Researcher: How does a small protein cover exposed leucines and alanines while accommodating the arginines and glutamates around them? That is the problem at this site on an HTH hxlR-type domain-containing protein from Pseudonocardiaceae.

The target sequence is: MGVTLSDESLPYRHGIHEAMGALSGQWVTAVLASLTARPMTYSKLLEHINRTEERLGWVTHERPLRQKVLTDTLHRMQRDGLVVKIDRPSTFGSTWYQLTPMGRSLLRALLPLAKWAEDHRGELSRARAAHAAGKPADGVSPDSR

The starting minibinder, our first template, is: MSFPAELKRAVERAMRSIERELRSSGISPEARRQLEKLLEMLTRLYAYLEEVEREERERRRRQ

Predicted structure:
């Protein structure tokens, strides 16, 4: 078969791992969140992200987002279909970025995950502890197939 | 409700649930690591959505 994951028959588990990877540990989530209300210029986007990181106290990121890093991030996000450049006639040389429907959909996909975590508070940890002790889990999982 | 506001509320509820789970006994080391990574991501997402909402409130006041 050549499949590296035993979950090849469960495509939504694979998709969940890819979505979590795309949203974690990188500037991708910062860009997506910053664009939730309206398009932004490149410079406004950079300023918005760094201002937010200042409010967070730079706990997770060791240094400000630099232009090269933002440019590289936006290029990857454009390639992945999460953002687009748009032309606006009102600004000289400014490049505007906007979420695509896929980008909005990716953020919206967090809502079921957040609701699932809230609905199953404590159960995930207890199910794993019960598995380690040889006890069956009590919950119903839609992905038990 | 606006998209950033809707998302922020869902994120906040998930963050509180994860924080409670991290304080519980019996959590495996691997589950703890995954929940901590998720909590970090959600905390950052919450902060960005807060800033977006602040900017949107400012724009409405100027209208």
């Amino acid at each position: 078969m050549g499949v590296t994951l035993s979950d090849e028959s469960l495509p939504y588990r694979h998709g969940i791992h890819e979505a979590m990877g795309a949203l974690s540990g990188q500037w991708v989530t910062a860009v997506l969140a910053s664009l939730t209300a309206r398009p932004m210029t490149y410079s406004k986007l950079l300023e918005h992200i760094n201002r937010t990181e200042e409010r967070l106290g730079w706990v997770t990121h060791e240094r400000p987002l630099r232009q090269k890093v933002l440019t590289d991030t936006l290029h990857r996000m454009q390639r992945d279909g999460l953002v687009v450049k748009i032309d606006r006639p009102s600004t000289f040389g400014s490049t505007w970025y906007q979420l695509t429907p896929m980008g909005r959909s990716l953020l919206r996909a967090l809502l079921p995950l957040a609701k699932w975590a809230e609905d199953h508070r404590g159960e995930l940890s207890r199910a794993r502890a019960a598995h380690a002790a040889g006890k069956p889990a009590d919950g119903v999982s839609p992905d038990s197939r | 409700m606006s998209f950033p506001a809707e998302l922020k509320r869902a994120v906040e509820r998930a963050m509180r649930s994860i924080e409670r789970e991290l304080r519980s006994s019996g959590i495996s080391p691997e589950a703890r690591r995954q929940l901590e990574k998720l909590l970090e991501m959600l905390t950052r997402l919450y902060a960005y959505l807060e800033e977006v909402e602040r900017e949107e409130r400012e724009r409405r006041r100027r209208q």

Modeller: All structures and binding effects here are predicted by computation, not measured experimentally.

Researcher: What do Ala10→Asn and Ser17→His do in the binder's first helix?

Modeller: Predicted affinity is about the same. Asn10 still meets target Leu111, while His17 loses serine's hydrogen bond to the backbone of target Ala117, suggesting that bond contributes little.

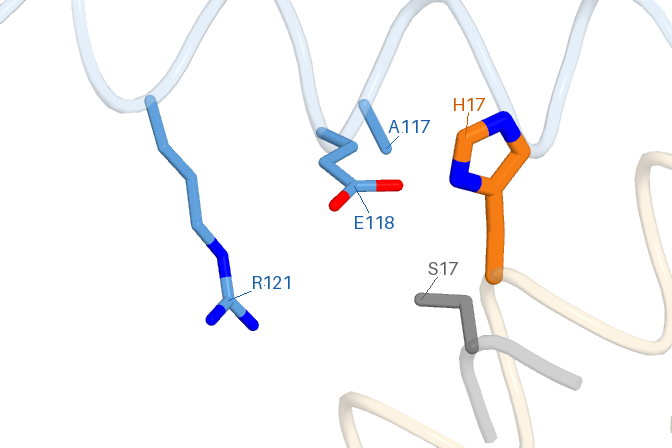
Ser17→His near target Ala117, Glu118 and Arg121, with the old side chain gray, the new orange and target residues blue. These views use one predicted model apiece and draw its polar contacts as dashes; a bond that most other predictions lack is treated as absent in the text.

Researcher: And Ser17→Ala, with Arg59→Lys in the second helix?

Modeller: Predicted affinity holds steady. Alanine also gives up that hydrogen bond, and lysine keeps a positive charge beside target Arg38, so any repulsion probably persists.

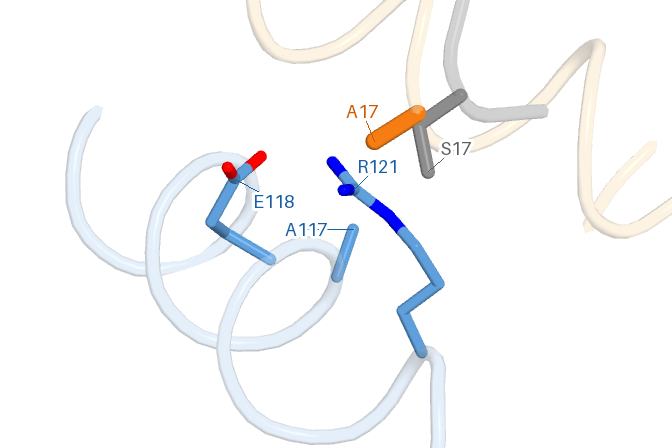
Ser17→Ala beside target Ala117, Glu118 and Arg121.

Researcher: What about Glu6→Pro and Arg20→Lys in the first helix?

Modeller: Predicted affinity is lower, and the binder's placement is uncertain. Lysine retains the charge that paired Arg20 with target Glu118, so helix-disrupting proline is the likelier cause, though neither mutation is isolated.

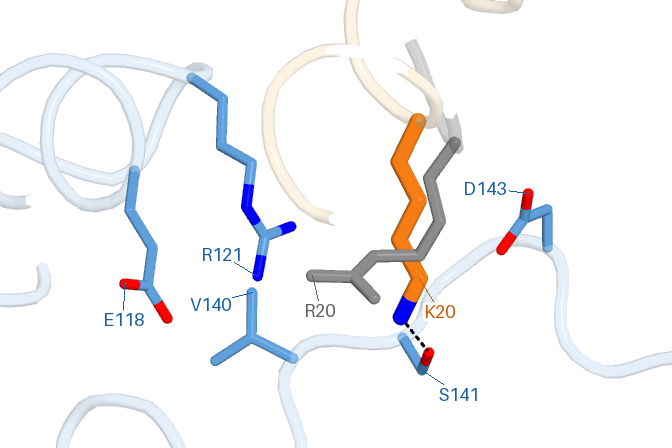
Arg20→Lys near target Glu118 and Arg121.

Researcher: Ser17→Arg with Tyr48→Asn?

Modeller: This mutant has lower predicted affinity, with no reliable bound structure. Binder Tyr48 lies against target Ala30, Ala33, Ile49 and Thr52 and hydrogen-bonds to target Glu53. Asparagine may be too short to replace it.

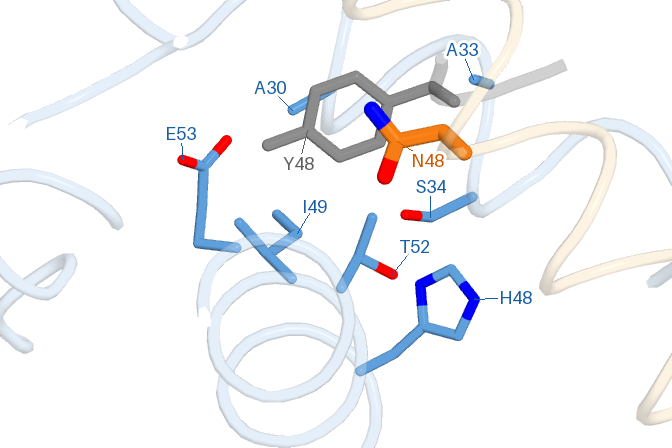
Tyr48→Asn among target Ala30, Ala33, Ile49, Thr52 and Glu53.

Researcher: Suppose Ser17→His comes with Arg13→Glu, one turn away?

Modeller: Little changes in predicted affinity. His17 rests against target Ala117 and Arg121. Binder position 13 only grazes target Glu118 with either charge, which may explain why reversal is tolerated.

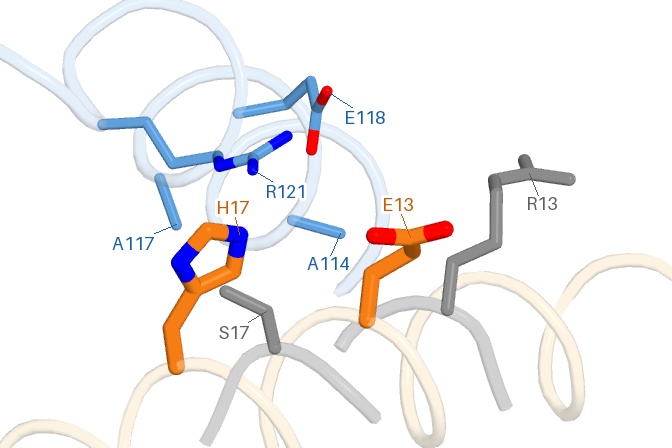
Ser17→His and Arg13→Glu near target Ala117, Glu118 and Arg121.

Researcher: How do Phe3→Asp, Tyr48→Leu and Glu55→Tyr fare with Ile27→Tyr in the loop?

Modeller: They lower predicted affinity and leave the complex poorly defined. Phe3 normally nestles among target Thr36, Arg104, Leu107 and Arg108. Losing its ring could hurt, as could losing Tyr48's hydrogen bond or Glu55's salt bridge to target Arg51.

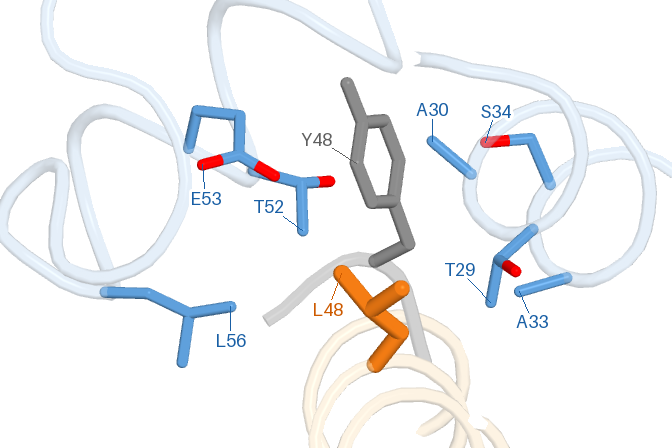
Tyr48→Leu near target Ala30, Ala33, Thr52 and Glu53.

Researcher: Ser17→Tyr and Val52→Ser, one in each helix?

Modeller: Predicted affinity comes out lower, without a dependable binding geometry. Serine removes the nonpolar surface that Val52 sets against target Ser34 and His48, and tyrosine may crowd binder position 17. Either could contribute.

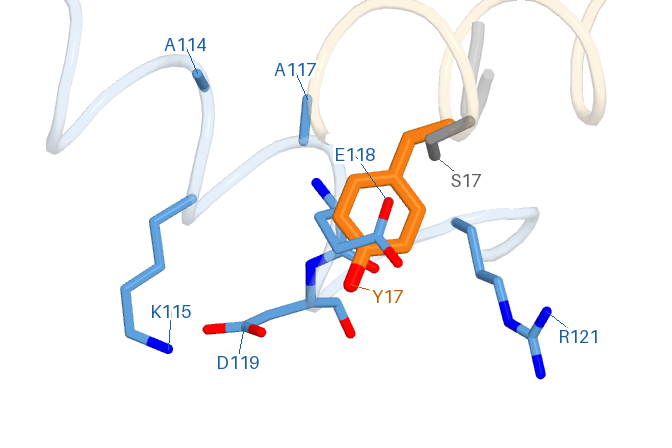
Ser17→Tyr, overlaid on the template's pose, near target Ala117, Glu118 and Arg121.

Researcher: What about Leu7→Ile in the first helix and Leu38→Phe in the second?

Modeller: Predicted affinity is higher, and this mutant becomes the template. Ile7 keeps target Leu107 and trades target Leu111 for Arg108. Phe38 reaches target Leu113, where leucine had no lasting contact. Broader nonpolar coverage may help, but the credit belongs to the pair.

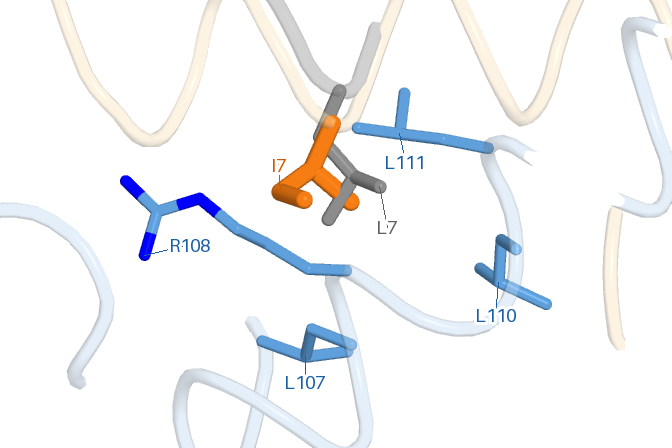
Leu7→Ile beside target Leu107, Arg108, Leu110 and Leu111.

Researcher: On that template, what of Phe3→Arg, Arg13→Ile, Arg44→Leu and Glu51→Asp?

Modeller: Predicted affinity is far lower, and no trustworthy arrangement emerges. Arg3 would bring positive charge between target Arg104 and Arg108. Leu44 cannot keep arginine's salt bridge to target Glu53, and the shorter Asp51 may miss target Arg51 and Arg55.

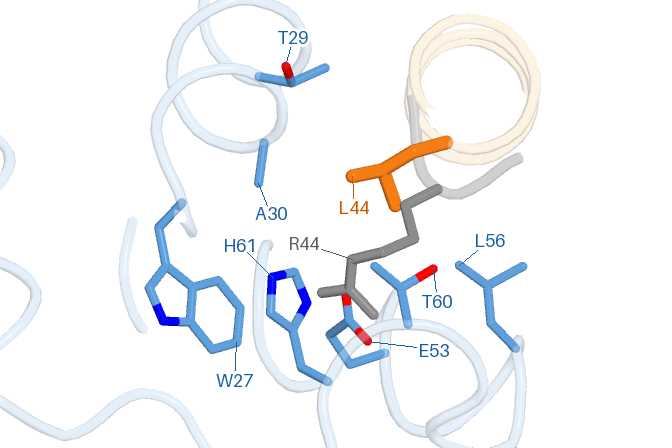
Arg44→Leu near target Glu53, Thr60 and His61.

Researcher: Arg20→Ser, with Ala47→Val, Leu49→Met and Glu55→Asn along the second helix?

Modeller: Predicted affinity stays level. Val47 still touches target Leu56, and Met49 still covers target Ala33 and Thr36, so both seem adequate nonpolar replacements. The salt bridges to target Arg51 disappear without evident net cost.

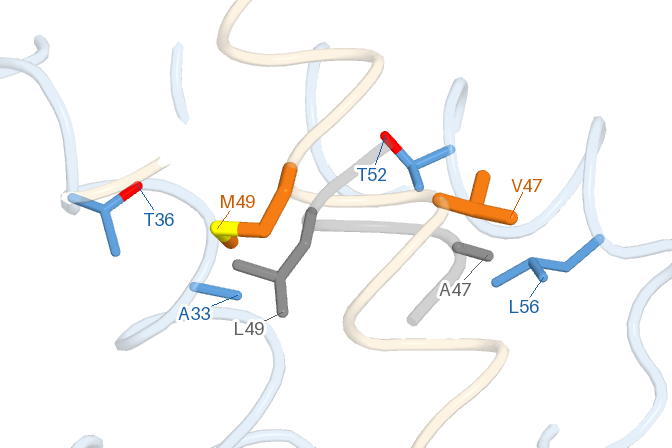
Ala47→Val and Leu49→Met with target Ala33, Thr36, Thr52 and Leu56.

Researcher: And Ala10→Tyr, Arg44→Thr, Glu55→Ser and Arg59→Glu?

Modeller: There is no clear shift in predicted affinity. Tyr10 adds contact with target Arg108 and Leu110, and Glu59 removes a like charge beside target Arg38. Those changes may offset the salt bridges lost at binder positions 44 and 55.

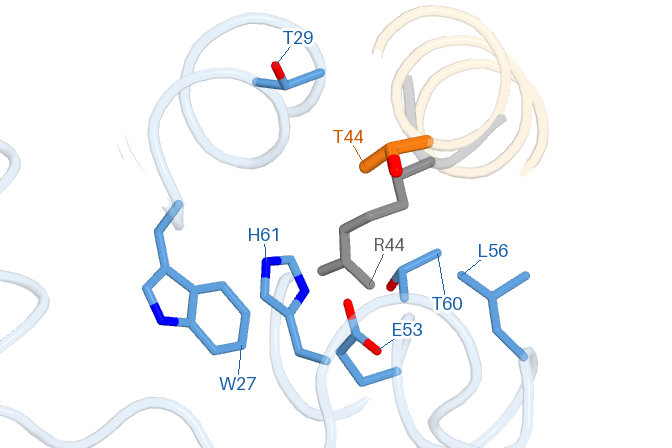
Arg44→Thr near target Glu53, Thr60 and His61.

Researcher: What happens with Glu6→Trp and Leu42→Tyr?

Modeller: Lower predicted affinity results, with the binder's position unresolved. In this template Glu6 pairs with target Arg108, and Leu42 sits against target Leu110. Tryptophan removes the charge, while tyrosine may fit poorly in leucine's space.

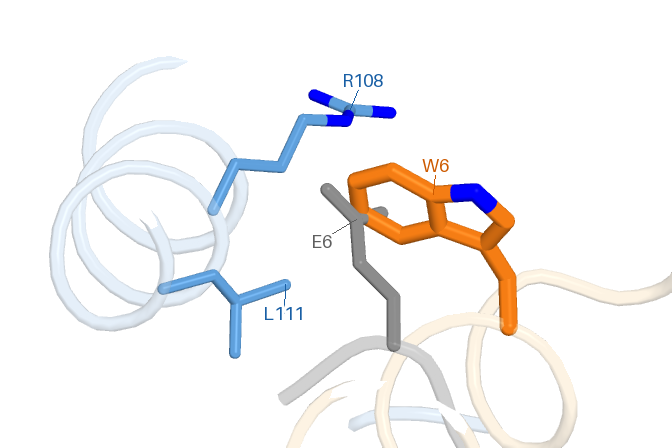
Glu6→Trp beside target Arg108 and Leu111.

Researcher: Ser17→Asp with Leu49→Phe?

Modeller: Predicted affinity is much lower, and the complex cannot be modelled convincingly. Phenylalanine may be too bulky where Leu49 meets target Ala33 and Thr36. Aspartate would also put negative charge near target Glu118, so the cause is ambiguous.

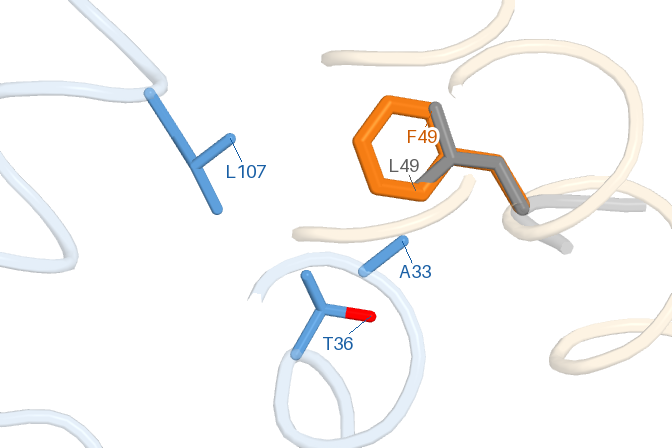
Leu49→Phe near target Ala33, Thr36 and Leu107.

Researcher: How about Pro4→His, near the binder's start, and Arg44→Ser?

Modeller: Predicted affinity is essentially unchanged. His4 preserves contact with target Thr36 and Ala37. Ser44 keeps target Thr60 but loses target Glu53 and His61, suggesting that arginine's polar bonds here are dispensable.

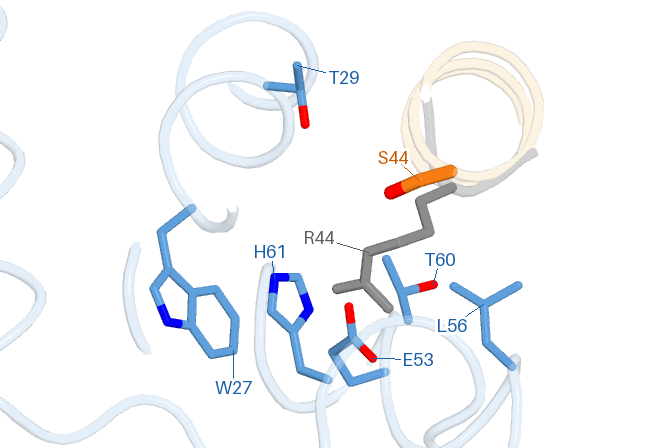
Arg44→Ser near target Glu53, Thr60 and His61.

Researcher: What of Ser24→Asp in the loop, with Met41→Asp, Tyr48→His and Glu51→Ile in the second helix?

Modeller: Predicted affinity is far higher, so all four enter the template. Ile51 exchanges salt bridges with target Arg51 and Arg55 for packing against target Thr52, Arg55 and Leu56. The binder's smaller His48 keeps the hydrogen bond to target Glu53 while releasing target Ala33 and Ile49.

Asp24 makes no persistent contact, and Asp41 only brushes target Thr29, where methionine rested. Nonpolar packing by Ile51 beside a compact polar ring is a plausible explanation, but no mutant separates these effects.

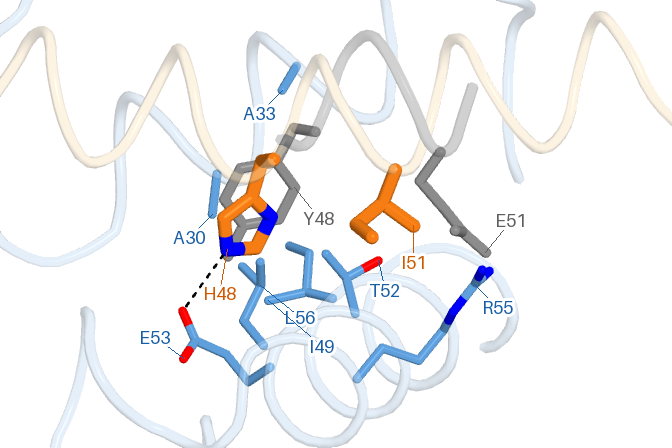
Tyr48→His and Glu51→Ile with target Ala30, Thr52, Glu53, Arg55 and Leu56.

Researcher: From there, Ile7→Val and Ser17→His?

Modeller: The pair lowers predicted affinity. Val7 holds target Leu107 but no longer reaches target Arg108, while His17 leans on target Ala117. Since earlier mutants tolerate His17, the shortened side chain at position 7 is the stronger suspect.

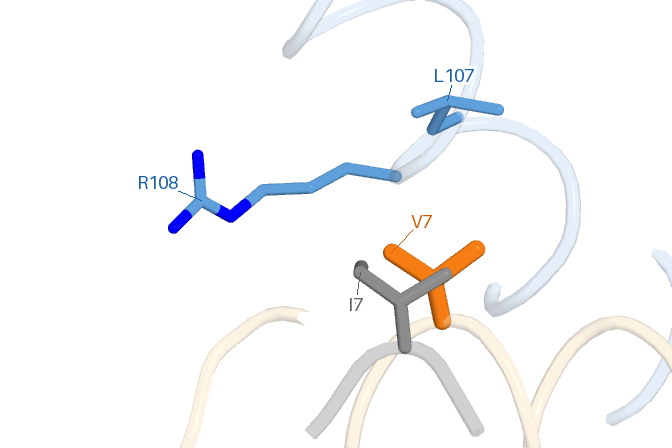
Ile7→Val beside target Leu107 and Arg108.

Researcher: Glu21→Gln, Leu49→Glu, Arg54→Tyr and Arg59→Leu?

Modeller: Predicted affinity is sharply lower, with no settled binding mode. Glu49 would press a charge against target Ala33 and Thr36, probably shedding water without compensation. Gln21 also cannot keep glutamate's salt bridge to target Arg128.

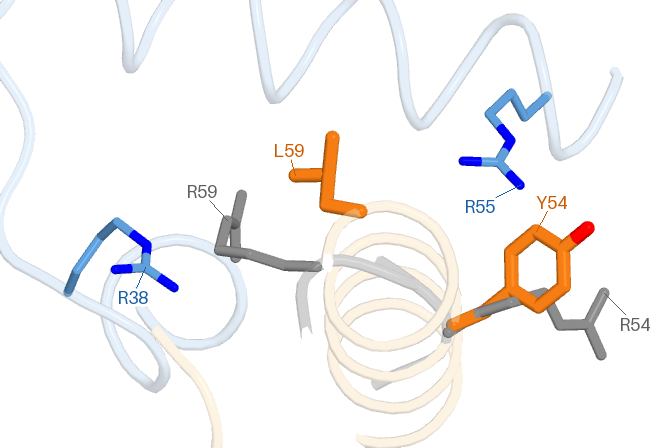
Arg59→Leu and Arg54→Tyr, overlaid on the template's pose, near target Arg38 and Arg55.

Researcher: And Leu45→Met, Ala47→Leu, His48→Arg and Leu49→Glu, clustered in the binder's second helix?

Modeller: These give far lower predicted affinity, and the new contacts are uncertain. Glu49 again suggests a badly placed charge, though longer side chains at binder positions 47 and 48 could also crowd target Leu56 and Ala30.

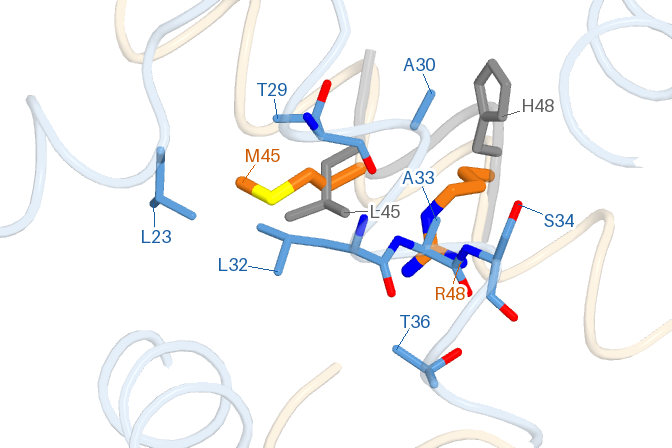
His48→Arg and Leu45→Met, overlaid on the template's pose, near target Thr29, Ala30 and Ala33.

Researcher: What about Asp41→Asn, Arg44→Ala, Leu45→Phe and Leu49→Ile?

Modeller: Predicted affinity is lower. Ala44 loses a hydrogen bond to the backbone of target Thr60, although small residues there are tolerated in earlier mutants. Asn41 stays peripheral, Ile49 keeps leucine's partners, and Phe45 adds target Leu32 and Leu107. The contacts do not readily explain the decline.

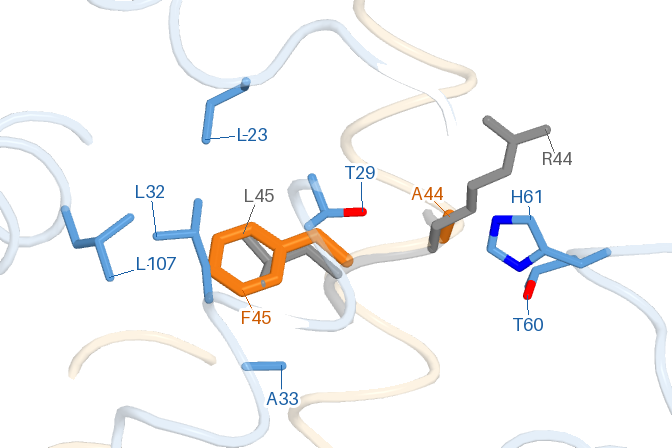
Leu45→Phe and Arg44→Ala near target Thr29, Leu32, Ala33, Thr60 and Leu107.

Researcher: Which design is best overall?

Modeller: The template carrying Leu7→Ile, Ser24→Asp, Leu38→Phe, Met41→Asp, Tyr48→His and Glu51→Ile. Its predicted affinity is far higher than the starting design's, and its interface is modelled with confidence.

Its sequence is: MSFPAEIKRAVERAMRSIERELRDSGISPEARRQLEKFLEDLTRLYAHLEIVEREERERRRRQ

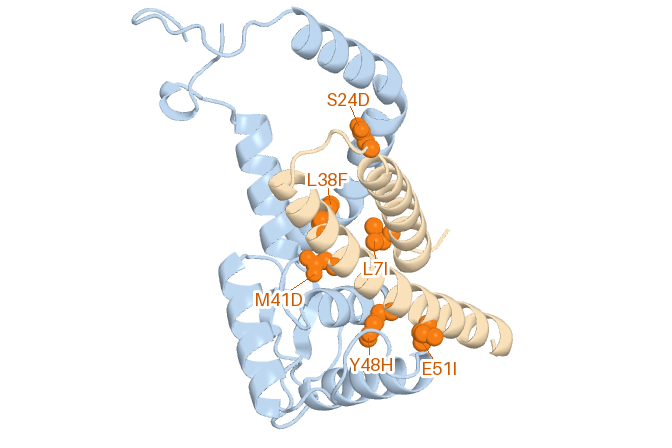
The final complex, with the target pale blue, the binder pale orange and mutated side chains as orange spheres.

Researcher: So what does this target want from a binder?

Modeller: The predictions favor two helices presenting well-fitted nonpolar side chains. On the first, Phe3 and Ile7 cover target Leu107 and Arg108. On the second, Phe38 now meets target Leu23, Leu42 meets target Leu110, and Leu45 and Leu49 cover the surface around target Ala33. The favored combination also has a hydrogen-bonding ring at binder position 48, facing target Glu53, and a branched nonpolar residue at 51, beside target Leu56.

Binder Glu6 and Glu21 complement target Arg108 and Arg128, while binder positions 10, 44, 55 and 59 appear more adaptable. The predictions disfavor mutants with charge at binder positions 3 or 49, proline at 6, valine at 7, serine at 52, or aromatic rings at 42, 45 or 49. Each warning is an inference, because those mutations all come with others.